# Side-chain preferences of a minibinder against a TetR family regulator

The binder covers a mostly helical surface of a TetR family transcriptional regulator from Rhizobiaceae, where phenylalanines and leucines form a nonpolar patch bordered by charged and polar residues. The target sequence may represent a single domain of the protein.

Target: MSEVAQKAGCSKRTLYLSFPSKLALFSSFVQSFVEERLEQIRISIDPAASLEQQLCLITAIIRSYASSEEMYQLHRLIVQDGRRFPELRSVMEEAAWQPGKKVVRTLLEAHFTGAVIEELTFLSDQFLGLVALRAIHHNIVGKPAPTEPPEQLVRLFLHGCSGFYRAHENVK

Starting binder, 72 residues: EPDLRFLDRFLIVMSYREGKQLIEKIGLDSENGRRLKRVIDEAKEIMKNSNSGEELEKALQDALEAYEAAAQ

A model of the two together, with the target as the first chain:
Amino acid sequence: MSEVAQKAGCSKRTLYLSFPSKLALFSSFVQSFVEERLEQIRISIDPAASLEQQLCLITAIIRSYASSEEMYQLHRLIVQDGRRFPELRSVMEEAAWQPGKKVVRTLLEAHFTGAVIEELTFLSDQFLGLVALRAIHHNIVGKPAPTEPPEQLVRLFLHGCSGFYRAHENVK
Amino acid sequence: EPDLRFLDRFLIVMSYREGKQLIEKIGLDSENGRRLKRVIDEAKEIMKNSNSGEELEKALQDALEAYEAAAQ
Repeated sequence: MSEVAQKAGCSKRTLYLSFPSKLALFSSFVQSFVEERLEQIRISIDPAASLEQQLCLITAIIRSYASSEEMYQLHRLIVQDGRRFPELRSVMEEAAWQPGKKVVRTLLEAHFTGAVIEELTFLSDQFLGLVALRAIHHNIVGKPAPTEPPEQLVRLFLHGCSGFYRAHENVK
Repeated sequence: EPDLRFLDRFLIVMSYREGKQLIEKIGLDSENGRRLKRVIDEAKEIMKNSNSGEELEKALQDALEAYEAAAQ
């Protein structure tokens, strides 16, 4: 359970004027930002589409959020102040990375039936890294957001998944 | 008490985003919608143009108050 979830007795509508309410407000805004991304994925994903098509859509959505001013400011905060304020690091991990990883893992689990959950978690983590980190880098250094078609990145990833299972004898 | 003003630019950016989304729902025909738009537009300008911690803090507080009023 995240440190944000452990803040008891306060709501965002009554907290913004005090020291705890800025951190609670920060956490609430990060959660809202991520929930919007997750909602966009949920309403846009066609359950009948192929895994490749689903992952391409997720790639486009994640790139958009990774390239945003909001994500730039969030990363700036984490880099500058995250060591002094562990709550900032917890919010990024629990509000953004873990929910994004869960969405991807759910799709992979539906496709790779019978796969070990630890392996699906690893692959989901790698997918998020593959998709998000270049967009974040471009955002930080002021380069234009990546615009190449998601299909090449997704196909690279899915080819890697096939090889991963054959190499680890987890093809079932 | 620790100084949390380092959060203010991020909180202004998010207040602007949340405020625009609320305005899309309630429209500009209401006084609260019009007030919210004025306040978040000004907060965004202050965030872009000011290095004063006091100005940033006030801009954030004004945006949060306008948001709460419009959200009720």

All structures and outcomes here are computed, so every statement about binding is a prediction from a modeled interface rather than a measurement.

In the starting complex, the binder's first helix lays Phe6, Leu7, Phe10, Leu11 and Met14 against the patch, while its Asp8 and Glu57 form salt bridges with target Lys22. Each round makes substitutions in the working design, the best so far, and is judged against it.

## The acidic rim and the binder's first and third helices

Round 1 combines R17S, E57K, L64E and E68Q, and is predicted to destabilize the complex greatly. No reliable pose emerges. Beforehand, binder Arg17 pairs with target Glu36 and Glu70, binder Glu57 pairs with target Lys22, and binder Leu64 and Glu68 rest on target Tyr16. Placing lysine opposite lysine, or a carboxylate in a nonpolar contact, could be costly, but the effects cannot be separated.

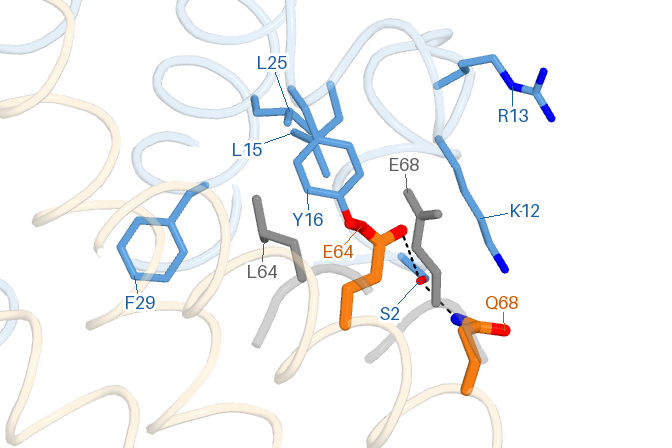
L64E and E68Q near target Tyr16, Leu25 and Phe29, with old side chains in gray, new ones in orange and target residues in blue. The close-ups each come from a single predicted structure, whose polar contacts are dashed; some don't hold up in repeat predictions, and the text doesn't count them.

Round 2 tests R17S alone, and predicted binding is essentially unchanged. The serine gives up both salt bridges and the packing on target Phe33, but hydrogen-bonds to target Glu70. These ion pairs appear dispensable, and R17S alone does not account for round 1. The starting sequence remains the working design.

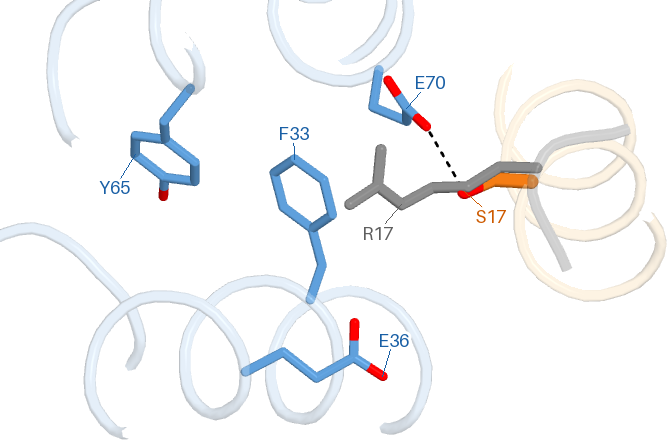
R17S beside target Phe33, Glu36 and Glu70.

In round 3, L11Y, E18K, Q21E and E68Q together are computed to be strongly unfavorable, leaving no trustworthy pose. Binder Leu11 normally sits among target Lys22, Leu25, Phe26 and Phe29, where tyrosine may be too bulky. Q21E also turns a hydrogen-bond partner of target Glu36 into a like charge, and E18K replaces a hydrogen-bond partner of target Ser32. Any of these could contribute.

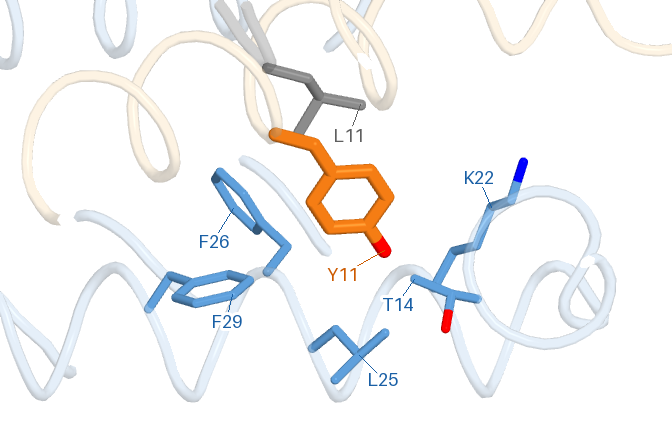
L11Y among target Lys22, Leu25, Phe26 and Phe29.

E65Q, in round 4, is expected neither to help nor to hurt. The original glutamate on the binder's third helix has no consistent partner, and glutamine only grazes target Arg13, which suggests a peripheral position. The substitution is not kept.

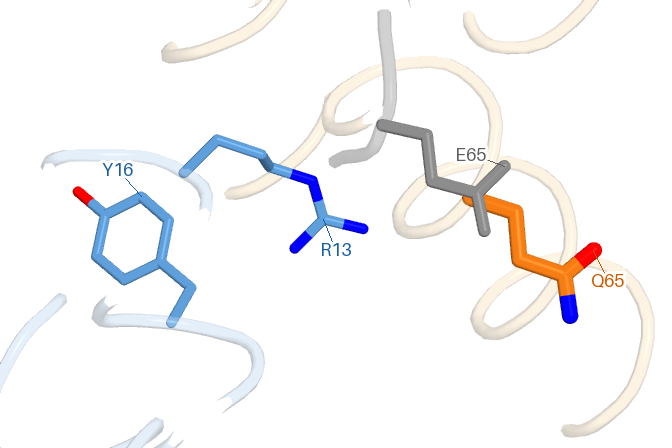
E65Q near target Arg13 and Tyr16.

## The aromatic patch

Round 5 introduces L11V, which is expected to hurt binding. Valine still reaches target Leu25 and Phe29 but loses Lys22 and Phe26, and the contacts of the binder's N-terminal residues rearrange. The shorter, β-branched side chain probably underfills the space that leucine occupies.

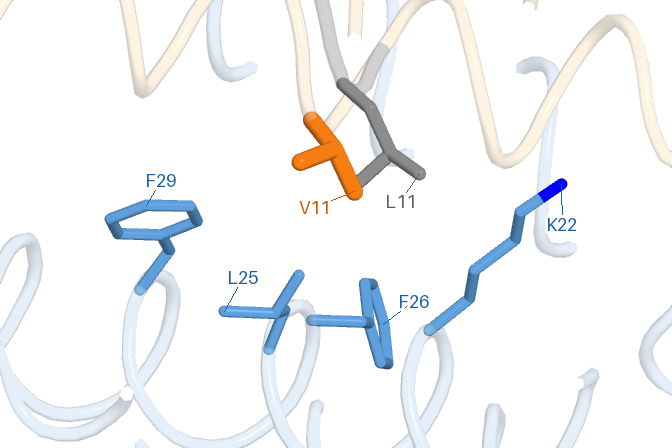
L11V with target Lys22, Leu25, Phe26 and Phe29.

M14L follows in round 6 and is computed to be unfavorable. Binder Met14 spans target Phe29, Phe33 and Glu70, whereas leucine retains only Phe29. Nearby packing suffers too, as binder Phe10 leaves target Leu77 and binder Leu11 leaves target Phe26. Methionine's flexible, unbranched chain seems to fit where a similarly nonpolar branched one does not. Both Leu11 and Met14 stay in the working design.

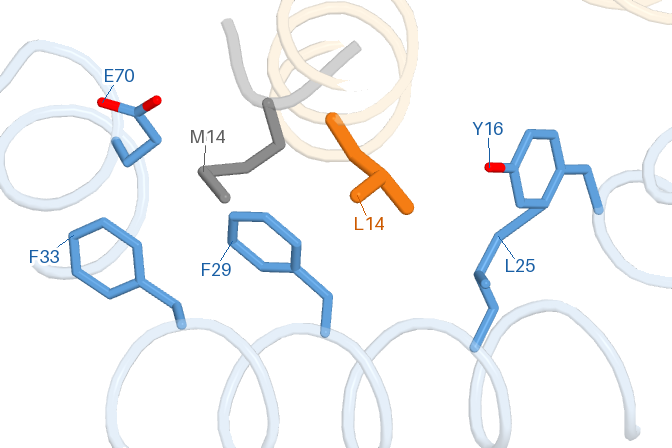
M14L near target Phe29, Phe33 and Glu70.

## The binder's N-terminal loop and first helical turn

Round 7 makes L4Q, which is predicted to stabilize the complex substantially. In the binder's loop, leucine lies against target Lys22 and Phe85; glutamine instead hydrogen-bonds to Lys22 and rests on target Phe19. Binder Leu7 also gains Phe19, and binder Phe6 trades target Asp81 and Phe85 for Arg76 and Gln80. A polar partner for the lysine plausibly seats this end of the binder better. The L4Q variant becomes the working design.

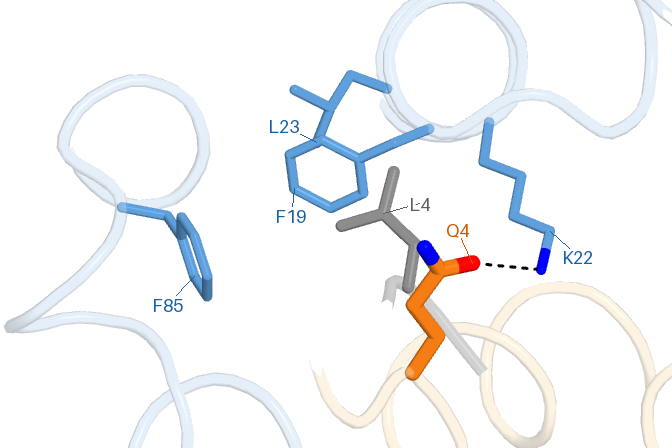
L4Q with target Phe19, Lys22 and Phe85.

With F6N, in round 8, computed binding stays about level. Phenylalanine lies on target Arg76, Leu77 and Gln80, while asparagine keeps Leu77 and hydrogen-bonds to target Gln80 and Asp81. This partly polar edge apparently does not need an aromatic ring.

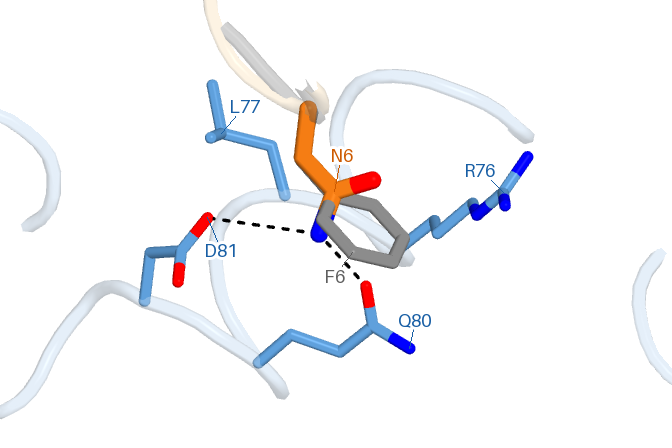
F6N beside target Leu77, Gln80 and Asp81.

Round 9 tries F6I, and the change is predicted to destabilize the complex. Isoleucine touches the same target residues as phenylalanine, so its own contacts do not explain the result. Farther along, binder Val13 and Met47 both lose target Gln73, hinting that β-branching in this turn may shift the helix.

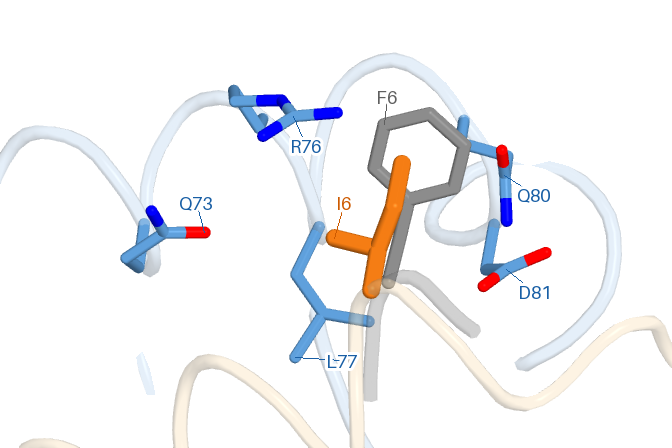
F6I with target Gln73, Arg76, Leu77 and Gln80.

F6A, in round 10, is computed to be neutral. Alanine touches only target Leu77, and binder Arg9 now lies against target Arg76. Since so small a residue suffices, the isoleucine penalty more likely reflects shape than lost bulk. The working design still carries Phe6.

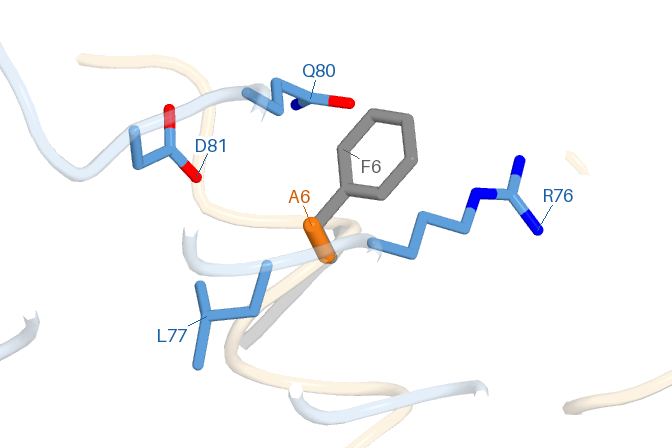
F6A near target Arg76, Leu77 and Gln80.

Round 11 brings together F6E, S15V, R17S and M47Q, with no appreciable effect on predicted binding. Binder Glu6 forms a salt bridge with target Arg76 while keeping Leu77 and Gln80. Binder Val15 packs against target Met1 and Phe29, where serine only brushed the latter. Binder Ser17 and Gln47 exchange their predecessors' contacts for hydrogen bonds to target Glu70 and Gln73, respectively. Gains and losses may cancel, and the set is not adopted.

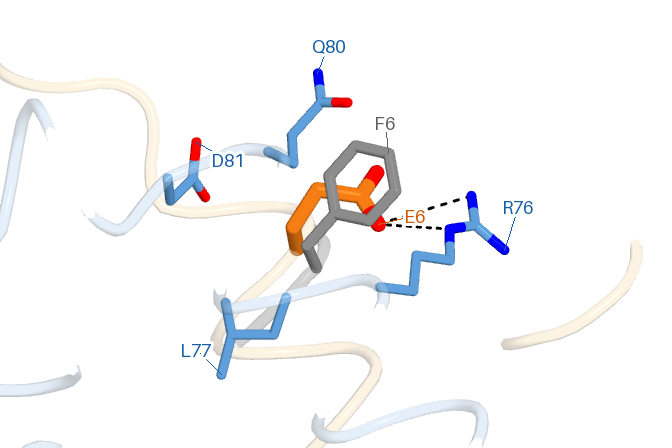
F6E beside target Arg76, Leu77 and Gln80.

## The middle of the binder's first helix

In round 12, M14R is expected to hurt binding severely. Arginine nonetheless preserves methionine's contacts with target Phe29, Phe33 and Glu70 and adds salt bridges to target Glu36 and Glu70. Meanwhile, binder Phe10 loses target Leu77, and binder Gln21 loses its hydrogen bond to Glu36. Partly burying a charge and crowding binder Arg17 may cost more than the ion pairs return. As with leucine, replacing methionine disturbs neighboring packing.

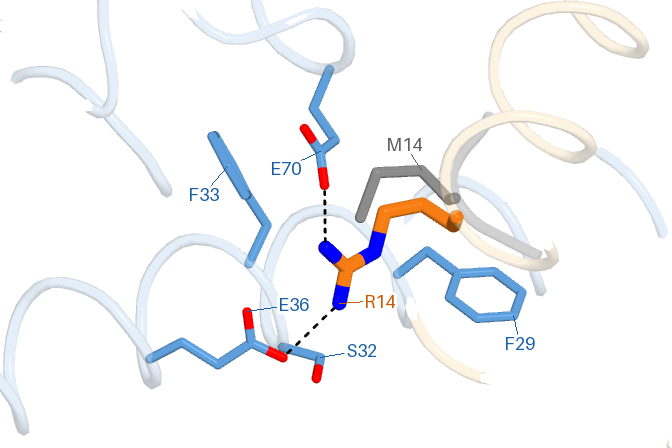
M14R with target Phe29, Phe33, Glu36 and Glu70.

Round 13 combines L11E, E18Q, M47L and E68Q, a set computed to be highly unfavorable. No dependable pose is found. A carboxylate in the nonpolar site of binder Leu11 is a likely cause, although the substitutions at binder Glu18, which touches target Phe29 and Ser32, and binder Met47, which touches target Gln73, may contribute. Binder Glu68 has no stable partner in the working design, which continues with L4Q alone.

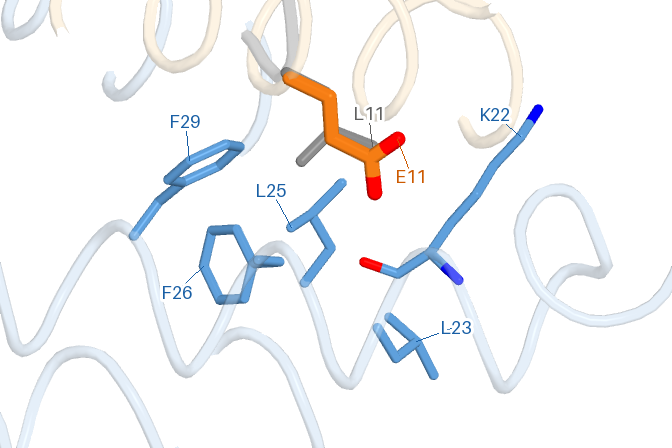
L11E laid onto the earlier design's pose, among target Lys22, Leu25, Phe26 and Phe29.

## The basic rim

Round 14 applies Q4T, F6E, E18N and E68D, which together are predicted to stabilize the complex. Binder Thr4 keeps the hydrogen bond to target Lys22 but leaves Phe19. Binder Glu6 pairs with target Arg76 and retains phenylalanine's packing on Leu77 and Gln80. Binder Asn18 gives up the hydrogen bond to target Ser32 and only skims Phe29, while binder Asp68, like the glutamate before it, makes no lasting contact. The new salt bridge is chemically sensible, but it also appears in the neutral round 11, and no substitution can take sole credit. All four enter the working design.

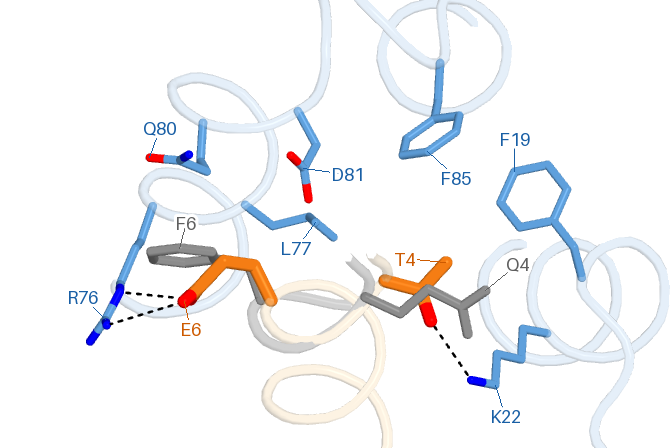
F6E and Q4T with target Phe19, Lys22, Arg76, Leu77 and Gln80.

G53Q, in round 15, leaves expected binding about where it was. The binder's glycine has no regular target contact, and glutamine just reaches target Lys22, apparently too lightly to matter. Glycine is retained.

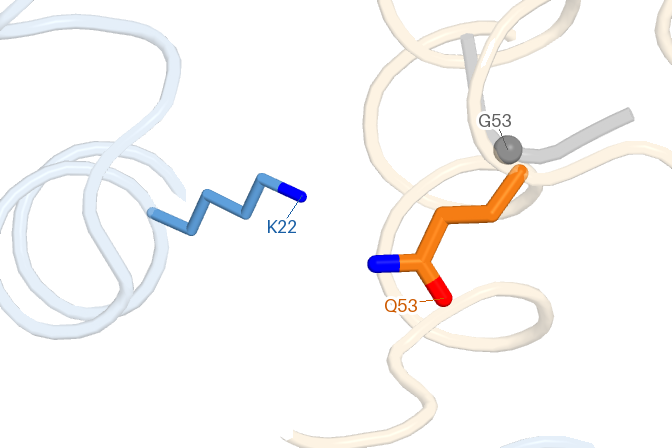
G53Q near target Lys22.

## The interface as a whole

The best design overall comes from round 14 and differs from the start by L4T, F6E, E18N and E68D. It is predicted to bind much better than the starting design, with a confidently modeled interface.

Final binder: EPDTRELDRFLIVMSYRNGKQLIEKIGLDSENGRRLKRVIDEAKEIMKNSNSGEELEKALQDALEAYDAAAQ

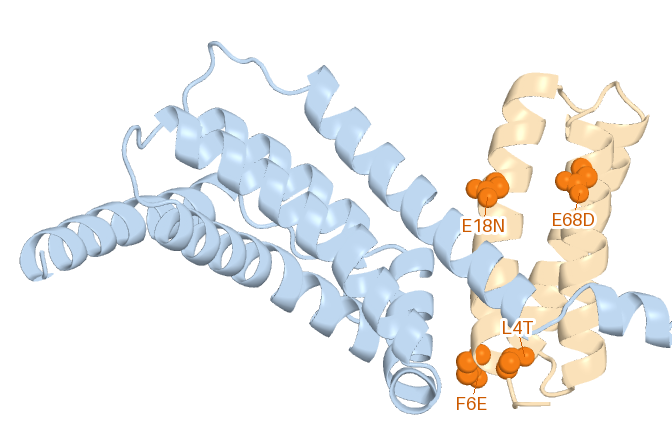
The whole final complex, with the target in pale blue, the binder in pale orange and side chains that differ from the start as orange spheres.

The predictions favor a nonpolar helical face with polar edges. Binder Leu7, Phe10, Leu11 and Met14 carry the core, covering target Leu25, Phe26, Phe29, Phe33, Leu74 and Leu77. Leucine at position 11 and methionine at 14 outperform the alternatives tried, while the roles of Leu7 and Phe10 are inferred from contacts alone. Around target Lys22, the models favor a hydrogen-bonding glutamine or threonine at binder position 4, alongside the salt bridges from binder Asp8 and Glu57.

Binder position 6 accepts aromatic, small or polar side chains, including a glutamate facing target Arg76, and positions 17, 53 and 65 tolerate the substitutions tested. The predictions argue against isoleucine at position 6, a shorter side chain at 11, and leucine or arginine at 14, even when salt bridges are gained. Bulky or charged residues at position 11 also look risky, though that evidence comes only from combined substitutions.